# Nanobody mutations against a ParE-like toxin

The target is a ParE-like toxin domain-containing protein from Vibrionaceae.

Target sequence: MGKHLSIKIGNLPRTFKKSLSGMPPEIAKKARNITQQIASGTPTGEFEAKRLTINRKVLSFKIGSRYRMLMAETPNGIEPWMCCSHEDYNKIYMRISTS

Starting nanobody, numbered sequentially: DVQLVESGGGLVQPGGSLRLSCAASGFTSSWESVGWFRQAPGKEREFIGAIFWPGGLTFYAISEKGRFTISRDNSKNTLYLQMNSLRPEDTAVYYCAKSDSFPSDDPSDVDYWGQGTLVTVSS

Predicted structure:
Amino acid sequence: MGKHLSIKIGNLPRTFKKSLSGMPPEIAKKARNITQQIASGTPTGEFEAKRLTINRKVLSFKIGSRYRMLMAETPNGIEPWMCCSHEDYNKIYMRISTS
Amino acid sequence: DVQLVESGGGLVQPGGSLRLSCAASGFTSSWESVGWFRQAPGKEREFIGAIFWPGGLTFYAISEKGRFTISRDNSKNTLYLQMNSLRPEDTAVYYCAKSDSFPSDDPSDVDYWGQGTLVTVSS
């Protein structure tokens, strides 16, 4: 069962928006489109989201071949966290605590 | 009104341990992030780690993962930083920080700062 986005699209977290401004425009556009569809009720599974083995409260979405989007499960639903390159994702992965 | 008050700083020998506390009040949202930064003399504030939600995701600076542990006791609205294997380079003022956003390692994303507590690691 997919989770729903807990926040409205106009209230996206500041850190998520900052991460998009650092992405190539086509990557930022795809990340926003996925986020908008999830906010509208599309299940995360339609985007092949995967829960991280090290912490199942984190969802990872592949964006193109070299980018990822992360969302975090909270008591209020799923919240977008950041978009990053695959190289940065490997470093971010090491910073997440195990569940 | 958000208030963050750190305590537990002091002098500790290299290799020692110290636990810092942050008494926090005025939180209004269940997804608010709270965490720790530090500032050594002549340096910028440096991210240590943060917790998104009680019992949820904790995210650390890679250099501090393994030595430092962040925890949160929601019944007391208290955030902790357990520091082990302390080194002289850990000498800094340690700040509790709160953000209405998911944590980042950028101090400009912090909405509220505590007053800081000094930790000195020296023989």

All structures and binding outcomes here are computed, not measured.

## The CDR2 turn and CDR3 tip

Problem: Binder Gly55 in CDR2 hydrogen-bonds through its backbone to target Lys57, while Asp109 in CDR3 engages target Arg14 and Lys18. What happens to binding with p.Gly55Trp and p.Asp109Tyr?

Solution: It likely falls sharply, so the start remains the running best. No reliable complex emerges. Tryptophan may crowd the turn, and tyrosine cannot replace the salt bridge to Lys18.

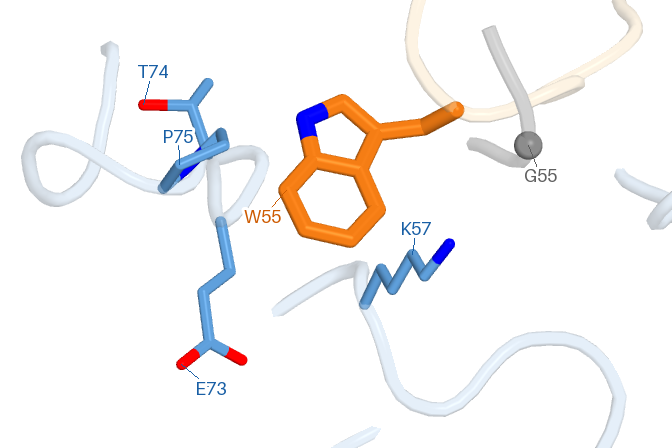
Binder p.Gly55Trp (old residue gray, new orange) near target Lys57, Glu73 and Pro75 (blue). In every panel, a dashed line is a polar contact in that particular model; the text goes by what most predictions agree on, which may be fewer bonds.

Problem: Binder Ser101 touches target Arg14, and Phe102 nestles among target Pro13, Ala72, Glu79, Pro80 and Trp81. Are p.Ser101Tyr and p.Phe102Gln expected to increase affinity?

Solution: No; a large decrease is expected, and neither is kept. The binding geometry is uncertain, but polar glutamine may suit this largely nonpolar patch poorly.

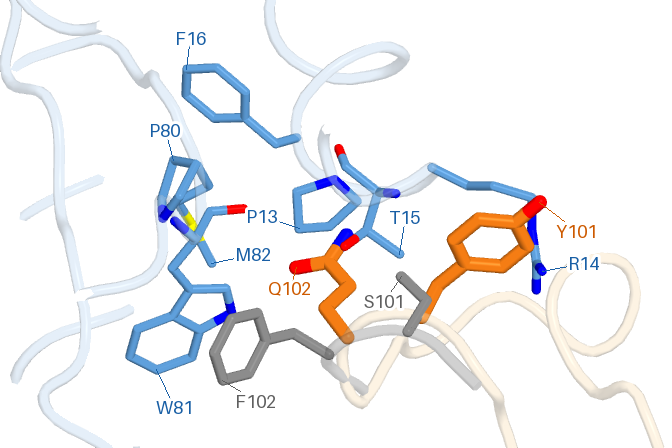
Binder p.Ser101Tyr and p.Phe102Gln, overlaid on the earlier pose, near target Arg14 and Trp81.

Problem: Binder Phe52 in CDR2 and Phe102 both lean on target Trp81. If I introduce p.Phe52Ile and p.Phe102Asn, does binding go down?

Solution: Yes, it is predicted to drop steeply, and both are discarded. The nanobody has no dependable placement, perhaps because Trp81 loses two aromatic partners at once.

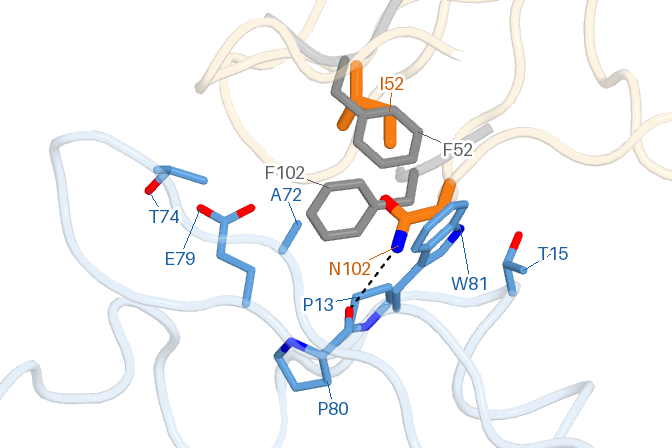
Binder p.Phe52Ile and p.Phe102Asn near target Pro13, Ala72 and Trp81.

Problem: Binder Gly56 grazes target Lys57, and Pro103 grazes target Trp81. What happens to binding with p.Gly56Tyr and p.Pro103Val?

Solution: It likely weakens greatly, so the start stands. No trustworthy contacts are available, though glycine's flexibility or proline's rigidity may help shape these loops.

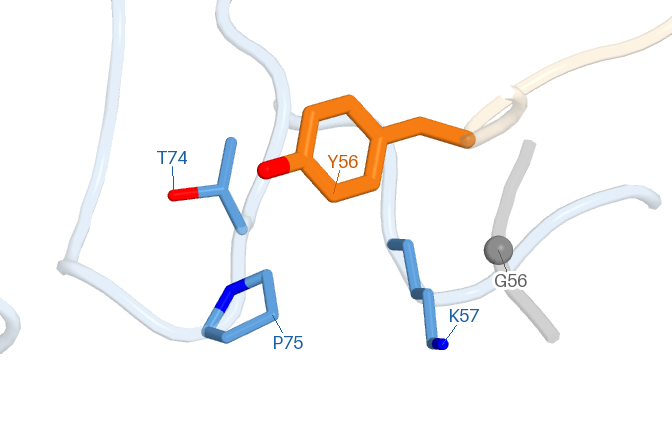
Binder p.Gly56Tyr beside target Lys57, Thr74 and Pro75.

Problem: Binder Pro54 has no lasting target contact, while Ser101 rests against target Arg14. Are p.Pro54Ser and p.Ser101Asp expected to increase affinity?

Solution: Yes, an increase is expected, and both enter the running best. Asp101 forms a salt bridge with target Arg14, touches Pro13 and hydrogen-bonds to the backbone of Arg14 and Thr15. Ser54 takes over contact with target Pro75 from binder Trp53. A carboxylate plausibly suits the positive charge and backbone amides here, although either mutation could contribute.

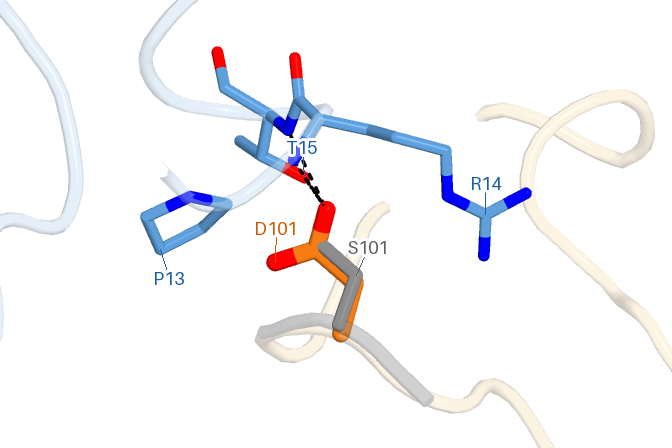
Binder p.Ser101Asp beside target Pro13, Arg14 and Thr15.

## The target's Trp81 patch and its rim

Problem: Binder Trp31 in CDR1 touches target Glu79, and Phe59 in CDR2 lies against target Trp81, Ile92, Arg95 and Ile96. If I introduce p.Trp31His and p.Phe59Ile, does binding go down?

Solution: Yes, a large drop is predicted, and neither is retained. No clear arrangement emerges; isoleucine may be unable to span the surface the flat ring covers.

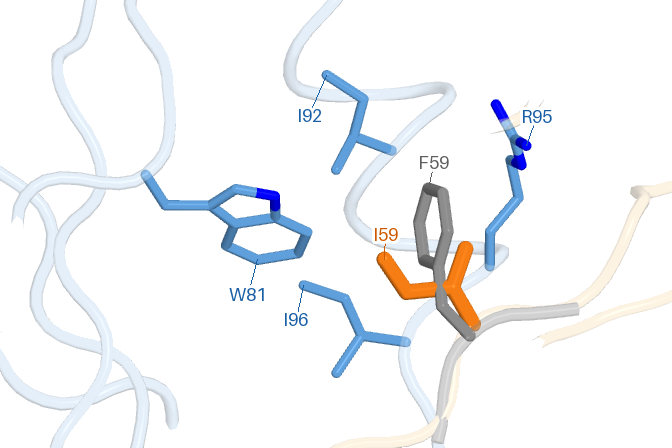
Binder p.Phe59Ile among target Trp81, Ile92, Arg95 and Ile96.

Problem: Binder Thr58 pairs backbones with target Ser97, and Phe102 covers the patch around target Trp81. What happens to binding with p.Thr58Asn and p.Phe102Leu?

Solution: It likely goes down, leaving the running best unchanged. Asn58 preserves the backbone bond and touches target Ser99, but Leu102 reaches only target Ala72 and Trp81. Binder Asp101 also loses its salt bridge, so a less well seated CDR3 may be responsible.

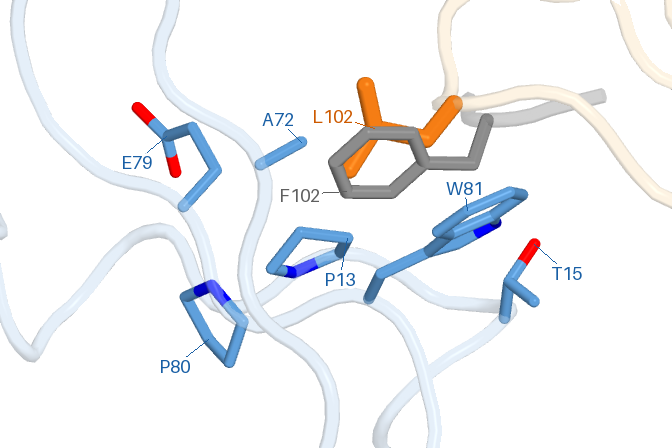
Binder p.Phe102Leu near target Pro13, Ala72 and Trp81.

Problem: Binder Gly55 now only brushes target Lys57, while Asp101 bonds to target Arg14 and Thr15. Are p.Gly55Gln and p.Asp101Ile expected to increase affinity?

Solution: No; a large decrease is expected, and both are dropped. The complex is uncertain, but isoleucine can supply neither aspartate's charge nor its side-chain hydrogen bonds.

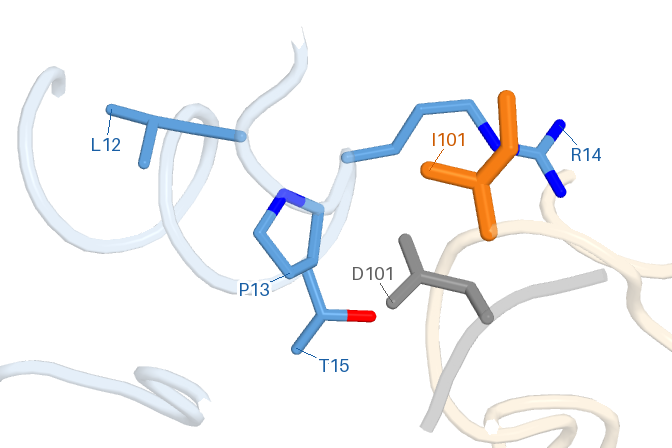
Binder p.Asp101Ile, overlaid on the earlier pose, near target Pro13, Arg14 and Thr15.

Problem: Binder Ser30 skims target Pro75 and Asn76, and Ser104 skims target Thr15. If I introduce p.Ser30Leu and p.Ser104Thr, does binding go down?

Solution: Yes, predicted binding falls sharply, with no reliable placement, and both serines stay. Their faint contacts do not explain the loss.

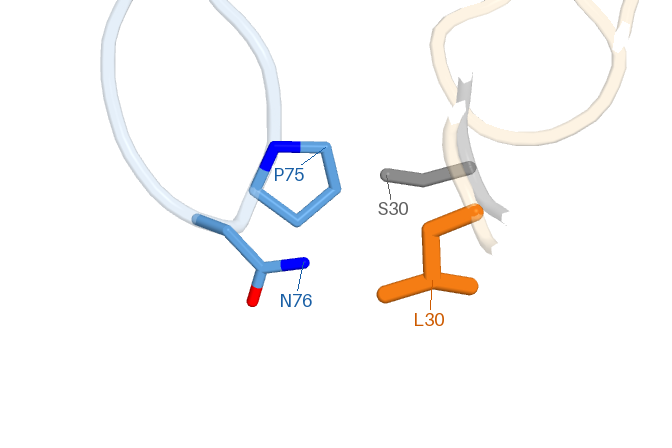
Binder p.Ser30Leu beside target Pro75 and Asn76.

Problem: Binder Phe102 contacts target Pro13, Ala72, Glu79, Pro80 and Trp81, while Ser108 just reaches target Lys18. What happens to binding with p.Phe102Pro and p.Ser108Ala?

Solution: It likely rises greatly, and both join the running best. Pro102 touches target Pro13 and Trp81, and Ala108 makes no persistent contact. Binder Phe52 now reaches target Ala72, and binder Asp109 meets target Thr15. Proline may hold CDR3 in a favorable shape while remaining nonpolar, though its effect cannot be separated from alanine's.

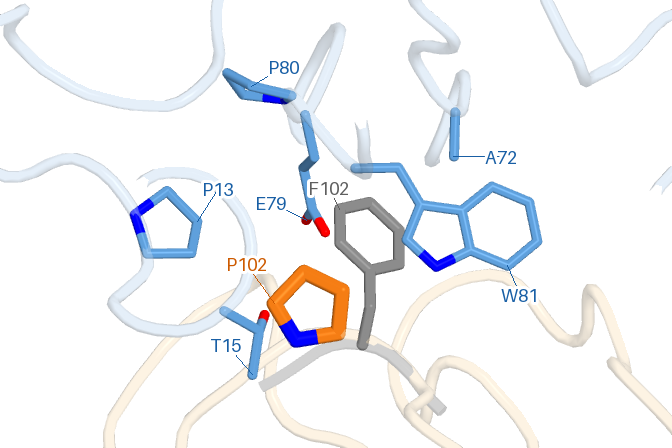
Binder p.Phe102Pro near target Pro13, Ala72 and Trp81.

Problem: The backbone of binder Gly55 bonds to target Lys57, and Asp105 forms a salt bridge with target Arg95. Are p.Gly55Asn and p.Asp105Leu expected to increase affinity?

Solution: No; a large decrease is expected, so neither is kept. Asn55 adds a hydrogen bond to the backbone of target Glu73. Leu105 merely rests against Arg95, which also loses a hydrogen bond to binder Tyr60. Depriving the arginine of polar partners may outweigh the added contact.

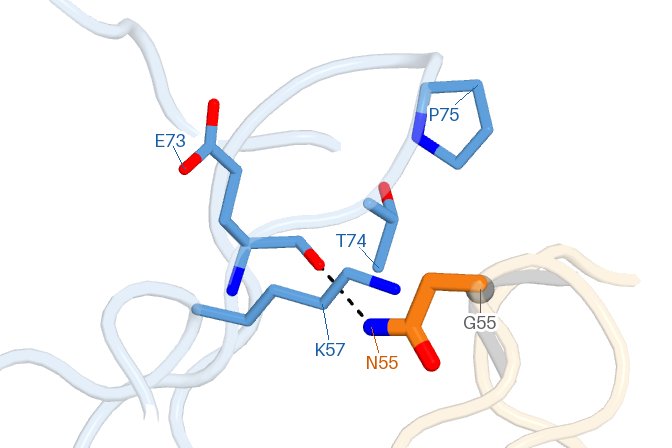
Binder p.Gly55Asn beside target Lys57 and Glu73.

Problem: Binder Phe59 sits against target Trp81, Ile92, Arg95 and Ile96, while Asp100 grazes target Arg14. If I introduce p.Phe59Ser and p.Asp100Ser, does binding go down?

Solution: Yes, a steep drop is predicted, and the running best stands. No convincing complex forms in the model; serine is probably too small and polar to replace the ring.

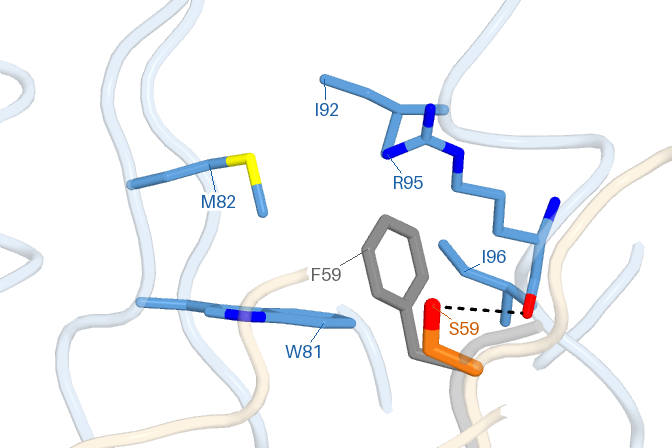
Binder p.Phe59Ser among target Trp81, Ile92, Arg95 and Ile96.

Problem: Binder Phe59 spans target Trp81, Ile92, Arg95 and Ile96, and Pro102 meets target Pro13 and Trp81. What happens to binding with p.Phe59Met and p.Pro102Gln?

Solution: It likely falls greatly, and both are discarded. Gln102 hydrogen-bonds to target Thr15, Glu79 and the Pro80 backbone, but Met59 misses both target isoleucines and binder Asp101 loses its salt bridge. Extra hydrogen bonds apparently fail to repay those losses.

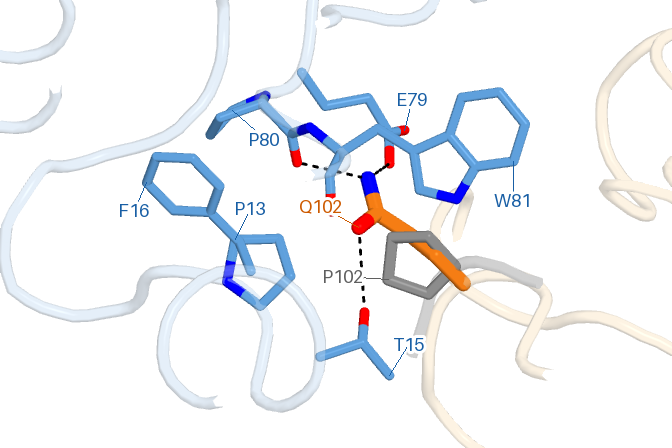
Binder p.Pro102Gln near target Thr15, Glu79, Pro80 and Trp81.

## CDR1 and the neighboring loops

Problem: Binder Trp31 touches target Ile7, Pro13 and Glu79, while Leu57 in CDR2 touches target Val58 and Trp81. Are p.Trp31Ile and p.Leu57Ile expected to increase affinity?

Solution: Yes, an increase is expected, and both enter the running best. Ile31 has no stable contact, whereas Ile57 keeps leucine's partners and adds target Lys57 and Ala72. Binder Gly56 gains a backbone hydrogen bond to target Asn55. Branching nearer the backbone may seat CDR2 better, though neither mutation is tested alone.

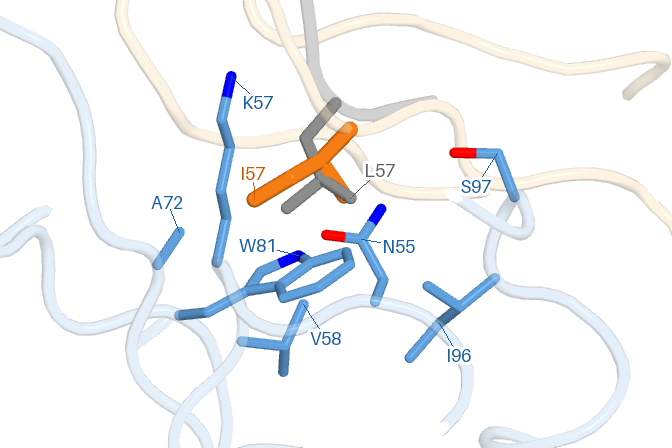
Binder p.Leu57Ile near target Lys57, Val58, Ala72 and Trp81.

Problem: Binder Glu32 lies near the like-charged target Glu79, and Asp101 engages target Pro13, Arg14 and Thr15. If I introduce p.Glu32Lys and p.Asp101Trp, does binding go down?

Solution: Yes, it is predicted to drop sharply, and neither is retained. Lys32 finds no steady partner, and Trp101 only brushes target Pro13 and Glu79. Losing aspartate's bonds probably outweighs any relief from repulsion.

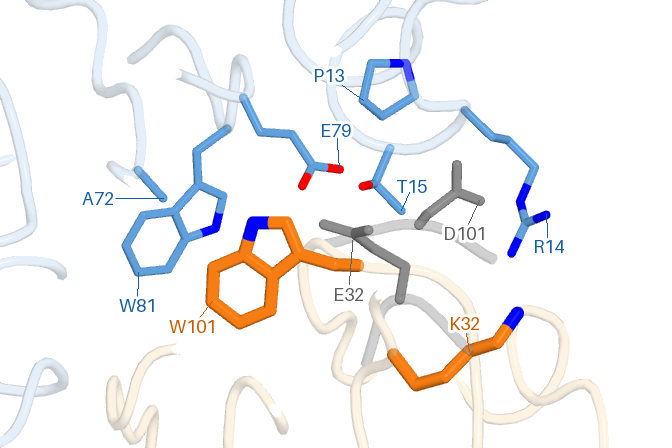
Binder p.Glu32Lys and p.Asp101Trp near target Pro13, Arg14 and Glu79.

Problem: Binder Ile57 contacts target Lys57, Val58, Ala72 and Trp81, while Pro103 rests on Trp81 and hydrogen-bonds to it through the backbone. What happens to binding with p.Ile57Leu and p.Pro103Tyr?

Solution: It likely weakens greatly, with no dependable geometry, so the running best holds. Earlier designs accommodate Leu57, making the bulky replacement for proline the likelier cause.

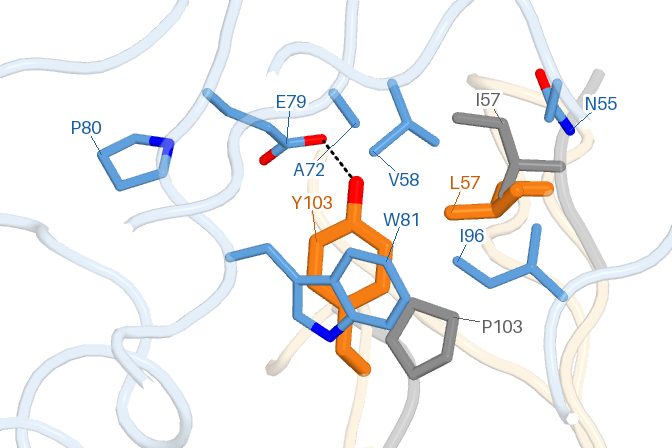
Binder p.Ile57Leu and p.Pro103Tyr near target Val58, Ala72 and Trp81.

Problem: Binder Phe59 and Pro103 both press against target Trp81, with Phe59 also reaching target Ile92, Arg95 and Ile96. Are p.Phe59Val and p.Pro103Phe expected to increase affinity?

Solution: No; a large decrease is expected, and both are dropped. The design cannot be placed reliably. Valine may leave a gap, while phenylalanine may crowd or reshape CDR3.

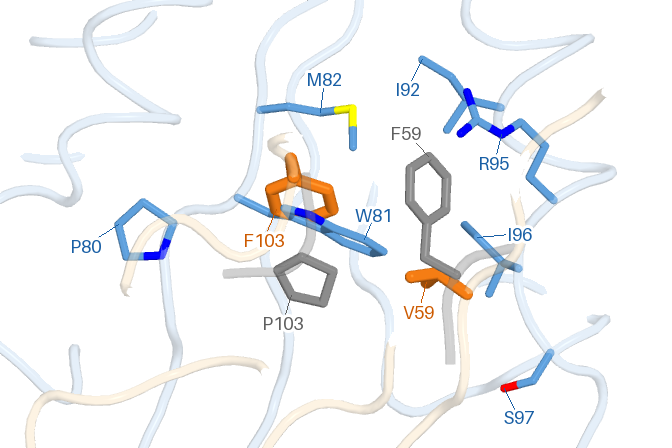
Binder p.Phe59Val and p.Pro103Phe, overlaid on the earlier pose, near target Trp81, Ile92 and Ile96.

## The whole interface

The best design carries p.Trp31Ile, p.Pro54Ser, p.Leu57Ile, p.Ser101Asp, p.Phe102Pro and p.Ser108Ala. It is predicted to bind far better than the start, with a confidently modelled interface.

Final sequence: DVQLVESGGGLVQPGGSLRLSCAASGFTSSIESVGWFRQAPGKEREFIGAIFWSGGITFYAISEKGRFTISRDNSKNTLYLQMNSLRPEDTAVYYCAKSDDPPSDDPADVDYWGQGTLVTVSS

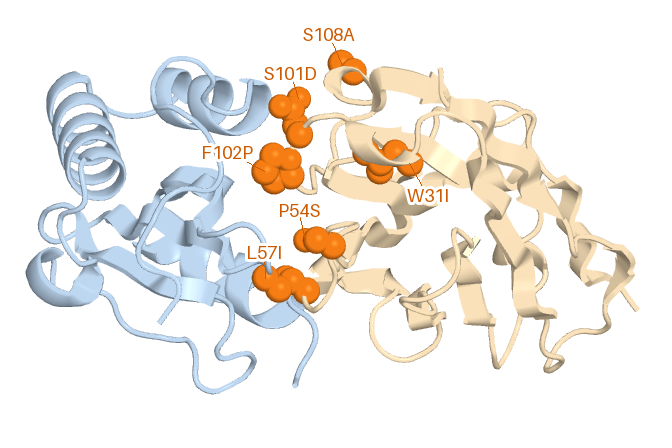
The final complex, with the target pale blue, the binder pale orange and side chains differing from the start as orange spheres.

The predictions favor a closely fitted nonpolar cluster around target Trp81: aromatic Phe52 and Phe59, branched Ile57, and compact, rigid Pro102 and Pro103. Beside it, binder Thr58 and Tyr60 pair backbones with target Ser97 and Arg95, supported by framework Ile62 and Lys65.

They also favor acids facing the target's positive charges, with binder Asp101 and Asp111 at target Arg14, Asp106 and Asp109 at target Lys18, and Asp105 at target Arg95.

Because mutations come in pairs, individual effects remain inferences. Still, the predictions argue against replacing binder Phe59 or Pro103, enlarging Gly55 or Gly56, putting polar amides at position 102, or trading salt-bridging aspartates for hydrophobic side chains.